# A nanobody against a TlpA family disulfide reductase

This site on a Chryseobacterium TlpA family protein disulfide reductase mixes aromatic and aliphatic side chains with hydroxyls and charges. A binder has to cover the oily surface without leaving nearby polar groups unpartnered. All structures and outcomes here are computed by prediction, and none is measured.

Target sequence: MGTHFPIENYKNSEGKNFNSNDLKGKISFINFWSTHCEPCLEELPYLNKLKELSGETINFIAITYDSKEKVDQFLTKKPFNFQHITDSGQELKSYFTLLRNPMTFIVDKNGNIQEITGTIEETKFEILQKIVKESF

Starting nanobody: QVKLQQSGGGLVQPGGSLRLSCAASESPPNPISSGWYRQAPGNQRELVATIESLGSTNYADSVKGRFTISRDNAKNTVYLQMNNLEPGDTAVYYCNLQQLGSGLRIVDYWGQGTQVTVSS

Modelled complex:
Amino acid sequence: MGTHFPIENYKNSEGKNFNSNDLKGKISFINFWSTHCEPCLEELPYLNKLKELSGETINFIAITYDSKEKVDQFLTKKPFNFQHITDSGQELKSYFTLLRNPMTFIVDKNGNIQEITGTIEETKFEILQKIVKESF
Amino acid sequence: QVKLQQSGGGLVQPGGSLRLSCAASESPPNPISSGWYRQAPGNQRELVATIESLGSTNYADSVKGRFTISRDNAKNTVYLQMNNLEPGDTAVYYCNLQQLGSGLRIVDYWGQGTQVTVSS
């Protein structure tokens, strides 16, 4: 039985905390990153391709301590077609000892963590695209 | 609490082979990676090999092509197959399990250590 992913600790685009049930019904890929993280930038083509392959059947969410302004500036130069949660420095402090950027969490349809992985490169992309296909 | 029990190891001639095992006392709920580290006297513990939950592997340059990490999920066991052993591989080998703990905190567990001695 996997651990609940605490999406409710983060704020949606309206400034309200997510509901703990907001991920239920779809698999979610939740990516922790920053605009100044070279391995994060290197994996973006793979992340974008995974989203392209899944269509609307999977939630794709990116979480960063960077400000909305920094992320908006970054997106003018590089595509990153996820739902973006910005300004999360306070929420991310609870993970201080731990999460290296990038980290991707795969969360099942019940909102529970199934997989946790670091930088996505070609070998992991091939594994992950099979997971995306099997979700159909 | 997850406990890691190591086995394998011992004395071997250069060019020989050994297989180390690391069995976890229970299935961890959210495993991230498993790995092997080694420590020779007077040195810091160094990474030898890792395997992530998705199966991606990484190796120290000094062991690439000679060592293979693998996992048997049914047995909660991680293995290190060591081939073409050299005197420089002599060390105490420690297995590691990294999992997600409460509060999304990463937790490390360590095995008790296994001596590997490669003597000419």
């Amino acid at each position: 039985m996997g651990t609940h992913f605490p999406i409710e600790n983060y704020k949606n685009s309206e400034g309200k905390n997510f509901n703990s049930n907001d991920l239920k019904g779809k698999i979610s890929f939740i990516n922790f990153w920053s605009t100044h993280c070279e391995p994060c930038l290197e994996e973006l083509p793979y992340l974008n391709k995974l989203k392209e392959l899944s269509g609307e059947t999977i939630n794709f969410i990116a979480i960063t301590y960077d400000s909305k302004e920094k992320v908006d500036q970054f997106l003018t130069k590089k595509p990153f077609n996820f739902q973006h949660i910005t300004d999360s420095g306070q929420e991310l402090k609870s993970y201080f000892t731990l999460l290296r950027n990038p980290m991707t969490f795969i969360v099942d349809k019940n909102g529970n963590i199934q997989e946790i992985t670091g930088t996505i490169e070609e070998t992991k992309f091939e594994i992950l695209q099979k997971i995306v296909k099997e979700s159909f | 609490q997850v406990k890691l029990q190591q086995s394998g190891g011992g004395l071997v001639q250069p060019g020989g082979s050994l297989r180390l095992s690391c069995a976890a006392s229970e299935s961890p709920p959210n495993p991230i990676s498993s790995g092997w580290y080694r420590q020779a006297p007077g040195n810091q513990r160094e990474l030898v090999a890792t395997i992530e939950s998705l199966g991606s592997t990484n190796y120290a340059d000094s062991v690439k092509g000679r060592f293979t990490i693998s996992r048997d999920n049914a047995k909660n066991t991680v293995y290190l197959q060591m081939n073409n052993l050299e005197p420089g591989d002599t060390a105490v080998y420690y297995c590691n399990l990294q999992q997600l703990g409460s509060g999304l905190r990463i937790v490390d567990y360590w095995g008790q250590g296994t001596q590997v001695t490669v003597s000419s």

Numbering runs sequentially along each chain and follows no antibody scheme. Changes are always in the binder, and the residues they touch are the target's. Each mutant is built on and compared with the reference, the best design so far, which is initially the starting nanobody.

## CDR2 and the neighbouring loops

The first mutant is Glu52Tyr/Ser56Gly/Arg105Lys. Binder Glu52 hydrogen-bonds to target Thr117 and forms a salt bridge with Lys124, which Ser56 also touches; Arg105 has no lasting partner. The predicted effect is negative, and the mutant cannot be placed reliably. Losing the charge pair is one plausible cause.

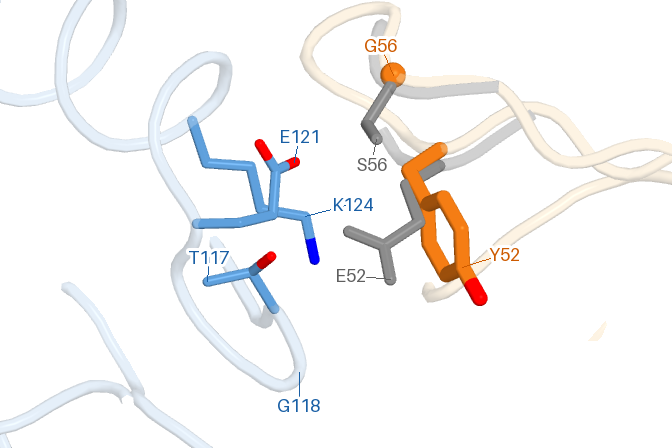
Glu52Tyr/Ser56Gly overlaid on the reference pose near target Thr117 and Lys124, with old side chains gray, new ones orange and target residues blue. Here and below, any dashes link polar atoms that lie close in one sampled model; the text follows the consensus of the predictions, so the two can differ.

Glu52Trp alters only the partner of target Thr117 and Lys124. Computed binding goes down, with no dependable pose. An indole cannot pair with lysine as a carboxylate does, which suggests that the acid matters.

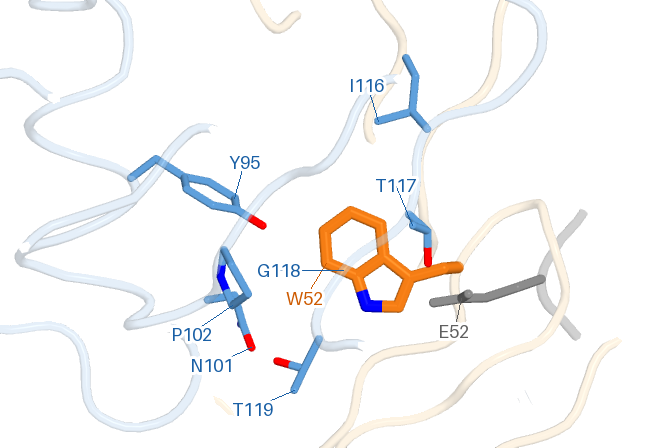
Glu52Trp near target Ile116, Thr117 and Gly118.

In Leu54Glu/Ser56Gly/Leu104Ile, the outgoing Leu54 lies against target Glu115, Thr117 and Leu128, Ser56 against Lys124, and Leu104 against Pro6 and Tyr95. The combination is predicted to impair binding. Its placement is uncertain, though a new acid beside target Glu115 could be repelled.

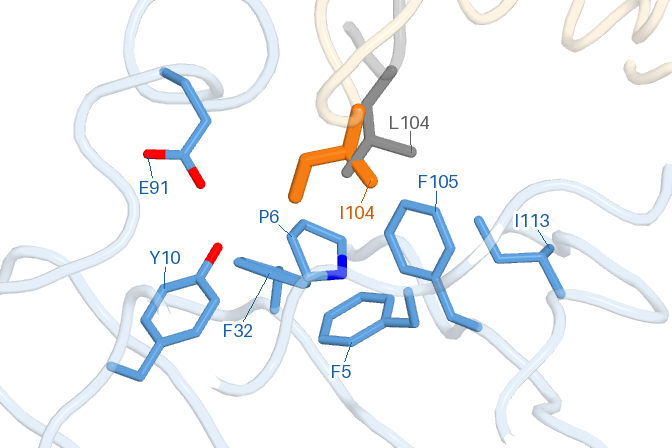
Leu104Ile among target Phe5, Pro6, Phe32 and Phe105.

Ser53Tyr replaces a small hydrogen-bond partner of target Glu115. The result is a predicted loss without a trustworthy pose. Tyrosine keeps a hydroxyl, but probably holds it too far out for the same bond.

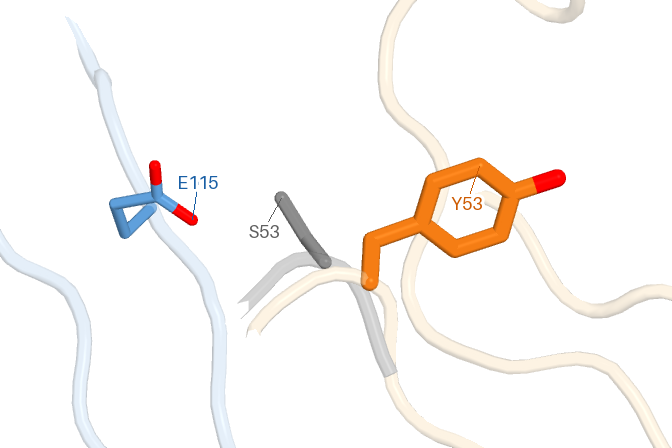
Ser53Tyr beside target Glu115.

Ser53Lys/Leu54Asn/Ile106Leu changes that same serine, the leucine over target Glu115, Thr117 and Leu128, and an isoleucine that grazes Met103. This mutant is predicted to bind more weakly, and no pose is convincing. Any attraction between lysine and Glu115 seems not to offset the lost hydroxyl and nonpolar cover.

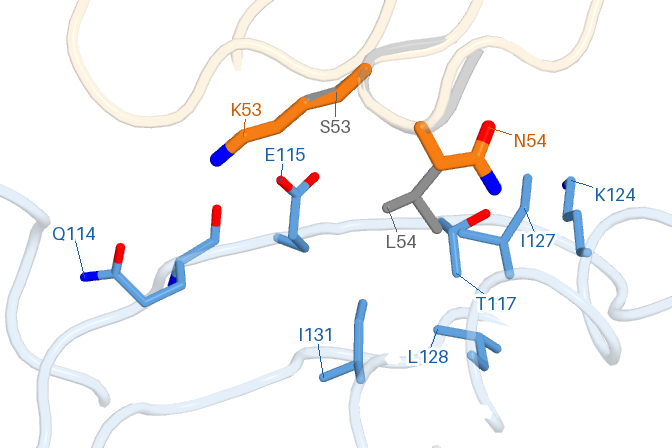
Ser53Lys/Leu54Asn overlaid on the reference pose near target Glu115, Thr117 and Leu128.

## The nonpolar patch around target Phe105 and Ile116

Ile32Met alters a CDR1 residue resting on target Ile116. Computed binding falls and the docking becomes unreliable. The branched shape of isoleucine may fit better than a flexible chain.

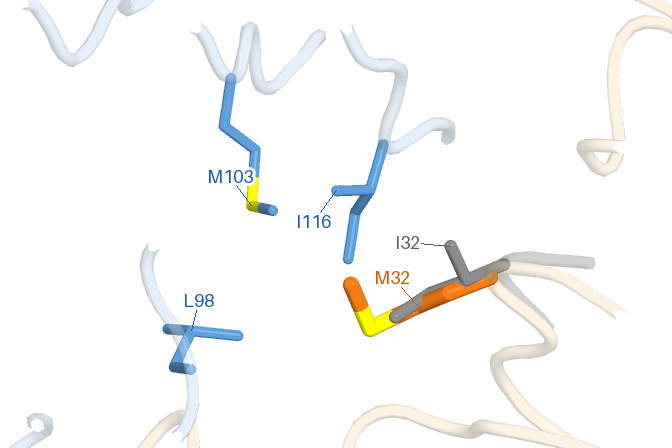
Ile32Met near target Leu98, Met103 and Ile116.

Leu100Phe/Leu104Met/Arg105Asn changes the leucine touching target Phe105 and Ile116, the leucine touching Pro6 and Tyr95, and the unpartnered arginine. The predicted effect is negative, again without a credible pose. Crowding by phenylalanine is possible, but the three changes cannot be separated.

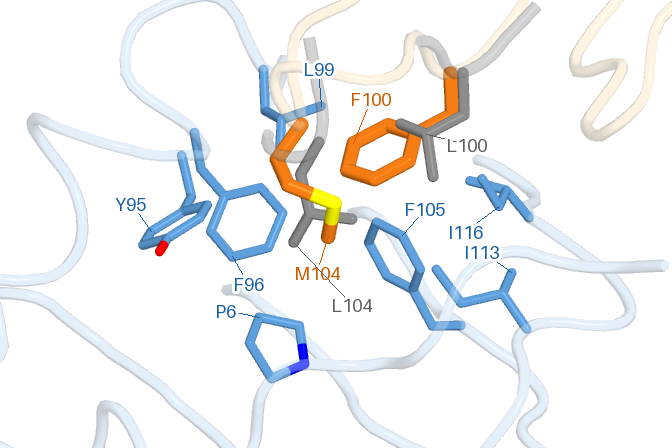
Leu100Phe/Leu104Met near target Pro6, Tyr95, Phe105 and Ile116.

Gln99Leu/Leu100Val/Arg105Met shortens the leucine on target Phe105 and Ile116 and replaces two polar residues lacking stable contacts. It is predicted to improve binding and becomes the reference. Binder Val100 keeps both partners, Met105 reaches target Leu98, and binder Leu99 stays free. Binder Asn30 also gains target Ile113, and Leu104 gains Phe105, so the loops may seat better overall.

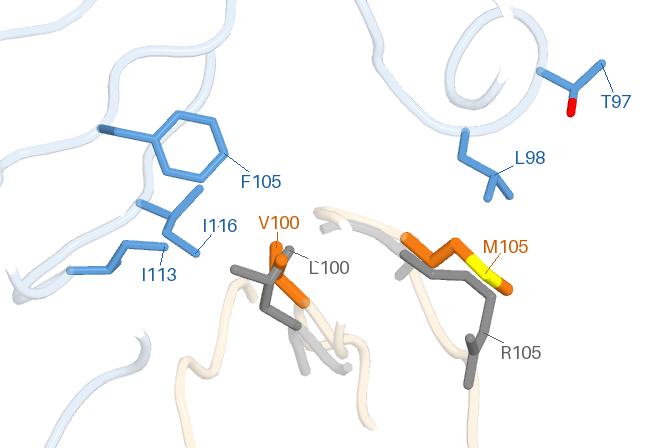
Leu100Val/Arg105Met near target Leu98, Phe105 and Ile116.

Gln98Leu replaces a glutamine that only brushes target Arg100. Computed binding goes up, and the change is carried forward. The new leucine just reaches target Leu99, while binder Ile106 gains Leu92 and Leu104 loses Tyr95. So light a direct contact explains little; a nonpolar residue here may help CDR3 settle.

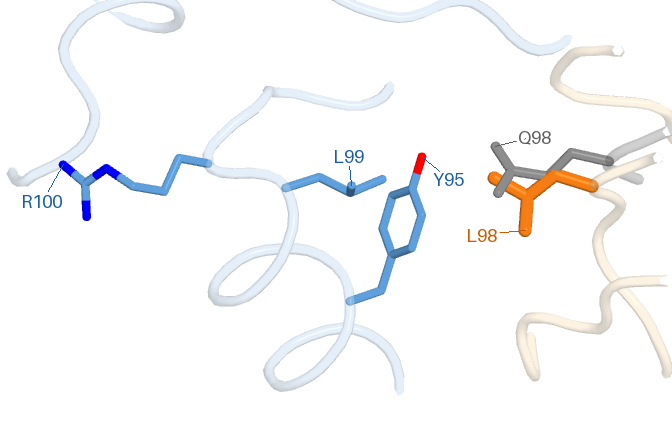
Gln98Leu near target Tyr95, Leu99 and Arg100.

Ser56Thr/Leu98Lys/Ile106Leu changes that new leucine, the serine against target Lys124, and the isoleucine against Leu92 and Tyr95. A large predicted loss follows. Binder Thr56 hydrogen-bonds to Lys124, but Lys98 finds no partner and Leu106 shifts to target Leu98. Charge beside an oily surface and altered packing could both contribute.

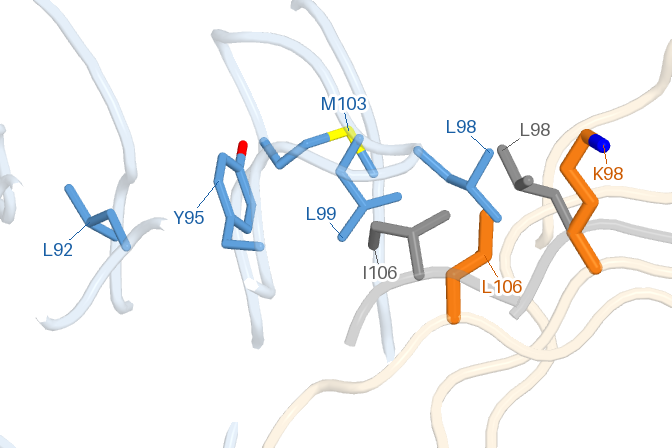
Leu98Lys/Ile106Leu near target Leu92, Tyr95, Leu98 and Leu99.

## CDR1 and the target's N-terminal loop

In Asn30Ser/Ser33Asn/Ser102Pro, the old Asn30 hydrogen-bonds to target Thr3 and touches Ile113, while neither serine has a regular contact. The predicted effect is positive, making this the new reference. Binder Ser30 keeps those contacts and adds a bond to the Thr3 backbone; Pro102 skims Thr3, and Asn33 stays free. The binder's Val100 backbone also bonds to Thr3, its Ile32 meets target Leu99, and its Leu98 meets target Leu98, although Ser56 and Ile106 each lose some packing. A shorter side chain and a stiffer CDR3 may together allow a closer approach.

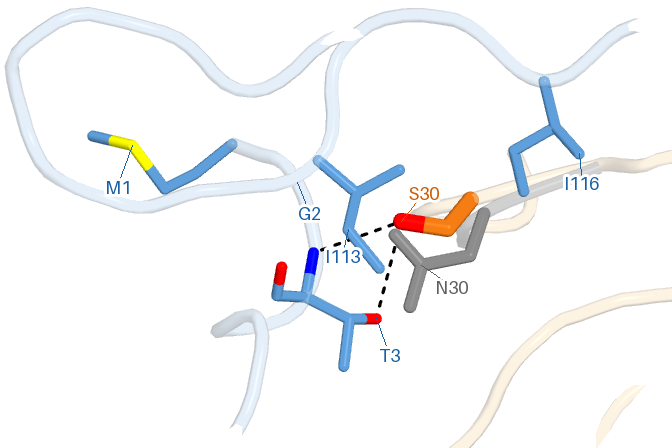
Asn30Ser beside target Gly2, Thr3 and Ile113.

Pro28Val/Ser34Asp/Met105Arg alters two residues without persistent contacts and a methionine that by now only grazes target Ser94. Predicted binding is essentially unchanged, and the reference stays. Arginine grazes Ser94 too, and the others remain unengaged, which suggests tolerant positions. It also casts doubt on methionine's part in the earlier gain.

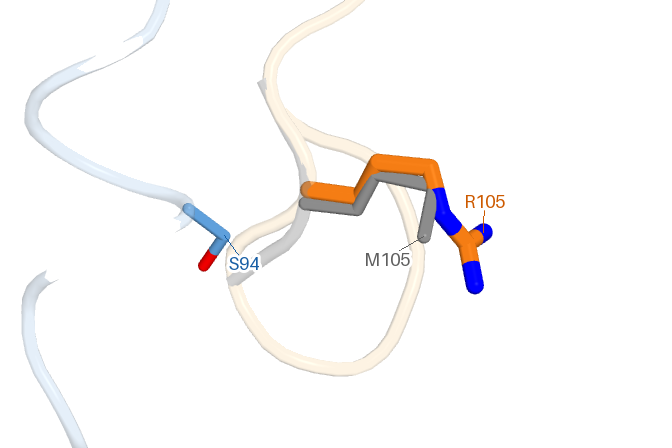
Met105Arg beside target Ser94.

Ser30Asp/Leu98Glu/Leu99Ile changes the serine bonded to target Thr3, the leucine against target Leu98, and an unengaged leucine. Computed binding drops sharply. Binder Asp30 keeps a bond to Thr3 but loses its backbone and Ile113, Glu98 holds no contact, and the Val100 backbone bond disappears. Both acids are probably costly to bury near nonpolar residues.

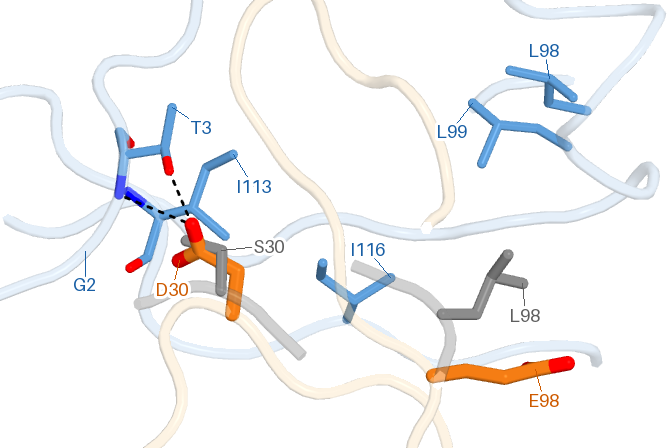
Ser30Asp/Leu98Glu near target Thr3, Leu98 and Ile113.

## Contacts across the three loops

Ile32Val/Leu104Phe/Val107Leu starts from Ile32 on target Leu99 and Ile116, and Val107 lightly touching Leu98. Binder Leu104 sits among target Phe5, Pro6, Phe32, Tyr95 and Phe105, with a backbone bond to Ser94. The mutant is predicted to bind much more weakly. Binder Val32 and Leu107 make no firm contact, and Phe104 gains Ile113 but loses Phe32, Tyr95 and Ser94. Valine may be too short, and the ring ill-shaped for this pocket.

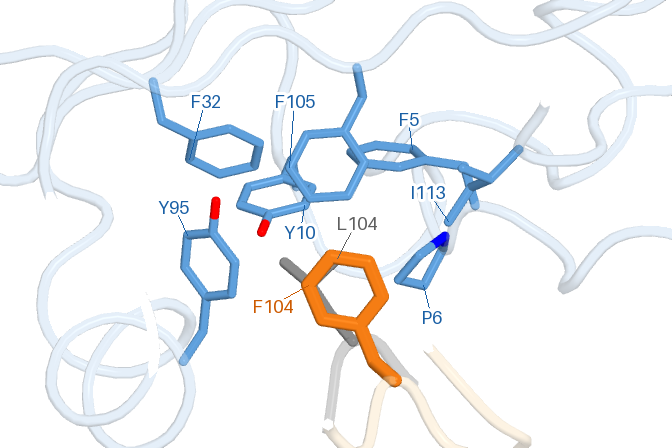
Leu104Phe among target Phe5, Pro6, Phe32, Tyr95 and Phe105.

Glu52Pro/Gly101Ala/Val107Ile removes the glutamate that engages target Thr117, Lys124 and the Gly118 backbone, along with residues skimming Thr3 and Leu98. The predicted effect is strongly negative, and no reliable pose emerges. As with the aromatic replacements, the missing carboxylate is a likely cause, and proline may also distort CDR2.

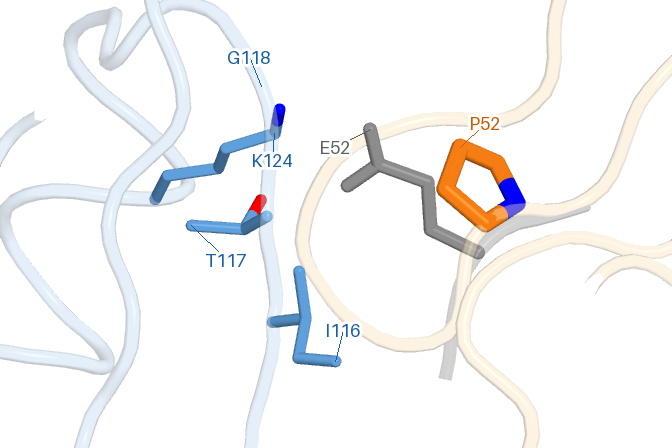
Glu52Pro overlaid on the reference pose near target Thr117, Gly118 and Lys124.

Ile32Tyr/Met105Ser/Asp108Val replaces the residues touching target Leu99 and Ile116, Ser94, and Leu98, respectively. It is predicted to impair binding severely. None of the new side chains holds a contact, binder Ser30 loses its bonds to Thr3, and Pro31 moves against target Ile113, Gln114 and Glu115. Tyrosine may be displacing CDR1, consistent with a need for isoleucine's shape.

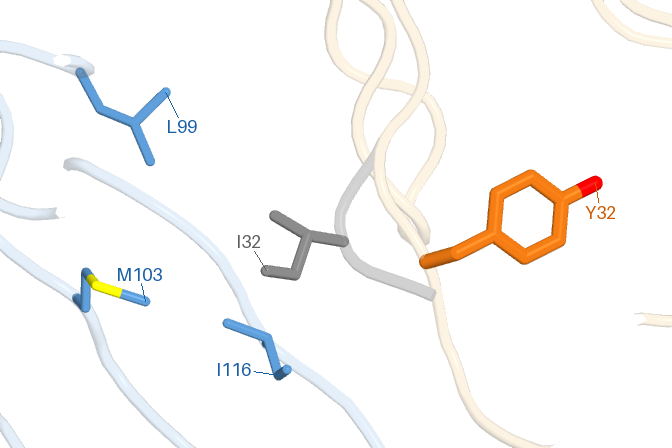
Ile32Tyr near target Leu99, Met103 and Ile116.

Ser53Gly/Ser56Thr/Leu98Trp changes the serine bonded to target Glu115, the serine brushing Lys124, and the leucine against target Leu98. The outcome is a predicted loss. Binder Gly53 gives up the hydrogen bond, Thr56 rests on Lys124, and Trp98 turns to Tyr95, while Ile32, Glu52 and Val100 each lose some packing. The missing hydroxyl and the indole's bulk are both plausible causes.

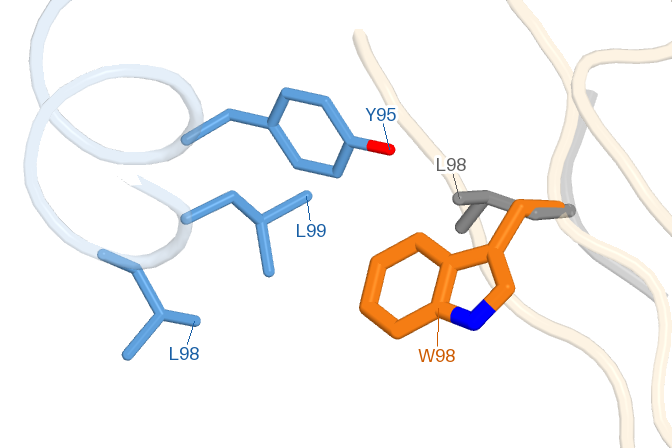
Leu98Trp near target Tyr95, Leu98 and Leu99.

## The resulting interface

The best design is Asn30Ser/Ser33Asn/Gln98Leu/Gln99Leu/Leu100Val/Ser102Pro/Arg105Met. It shows a large predicted gain over the start, with a confidently modelled interface.

Final nanobody: QVKLQQSGGGLVQPGGSLRLSCAASESPPSPINSGWYRQAPGNQRELVATIESLGSTNYADSVKGRFTISRDNAKNTVYLQMNNLEPGDTAVYYCNLLLVGPGLMIVDYWGQGTQVTVSS

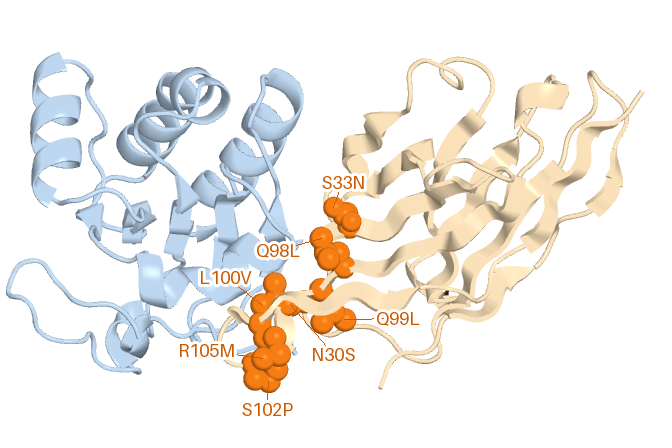
The whole final complex, with the target pale blue, the binder pale orange and side chains that differ from the start as orange spheres.

The predictions favor compact aliphatic side chains over the target's nonpolar surface. Binder Ile32 covers target Leu99 and Ile116, Val100 covers Phe105, Ile113 and Ile116, and Leu104 fills the aromatic pocket around Pro6. Binder Ile106 lies along target Tyr95, Leu98 and Leu99, with binder Leu98 and Asp108 also against target Leu98.

At the edges, they favor matched polar groups: binder Glu52 for target Thr117, Gly118 and Lys124, and small hydroxyls at binder 53 and 30 for Glu115 and Thr3. Leucine at binder 54 supplies cover beside them. Binder positions 28, 34 and 105 appear more permissive.

The predictions argue against removing the acid at binder 52, adding charge at 30, 54 or 98, and placing aromatic bulk at 32, 53, 98, 100 or 104. Only Glu52Trp, Ser53Tyr, Ile32Met and Gln98Leu are tested alone, so the other preferences rest on combined changes and modelled contacts.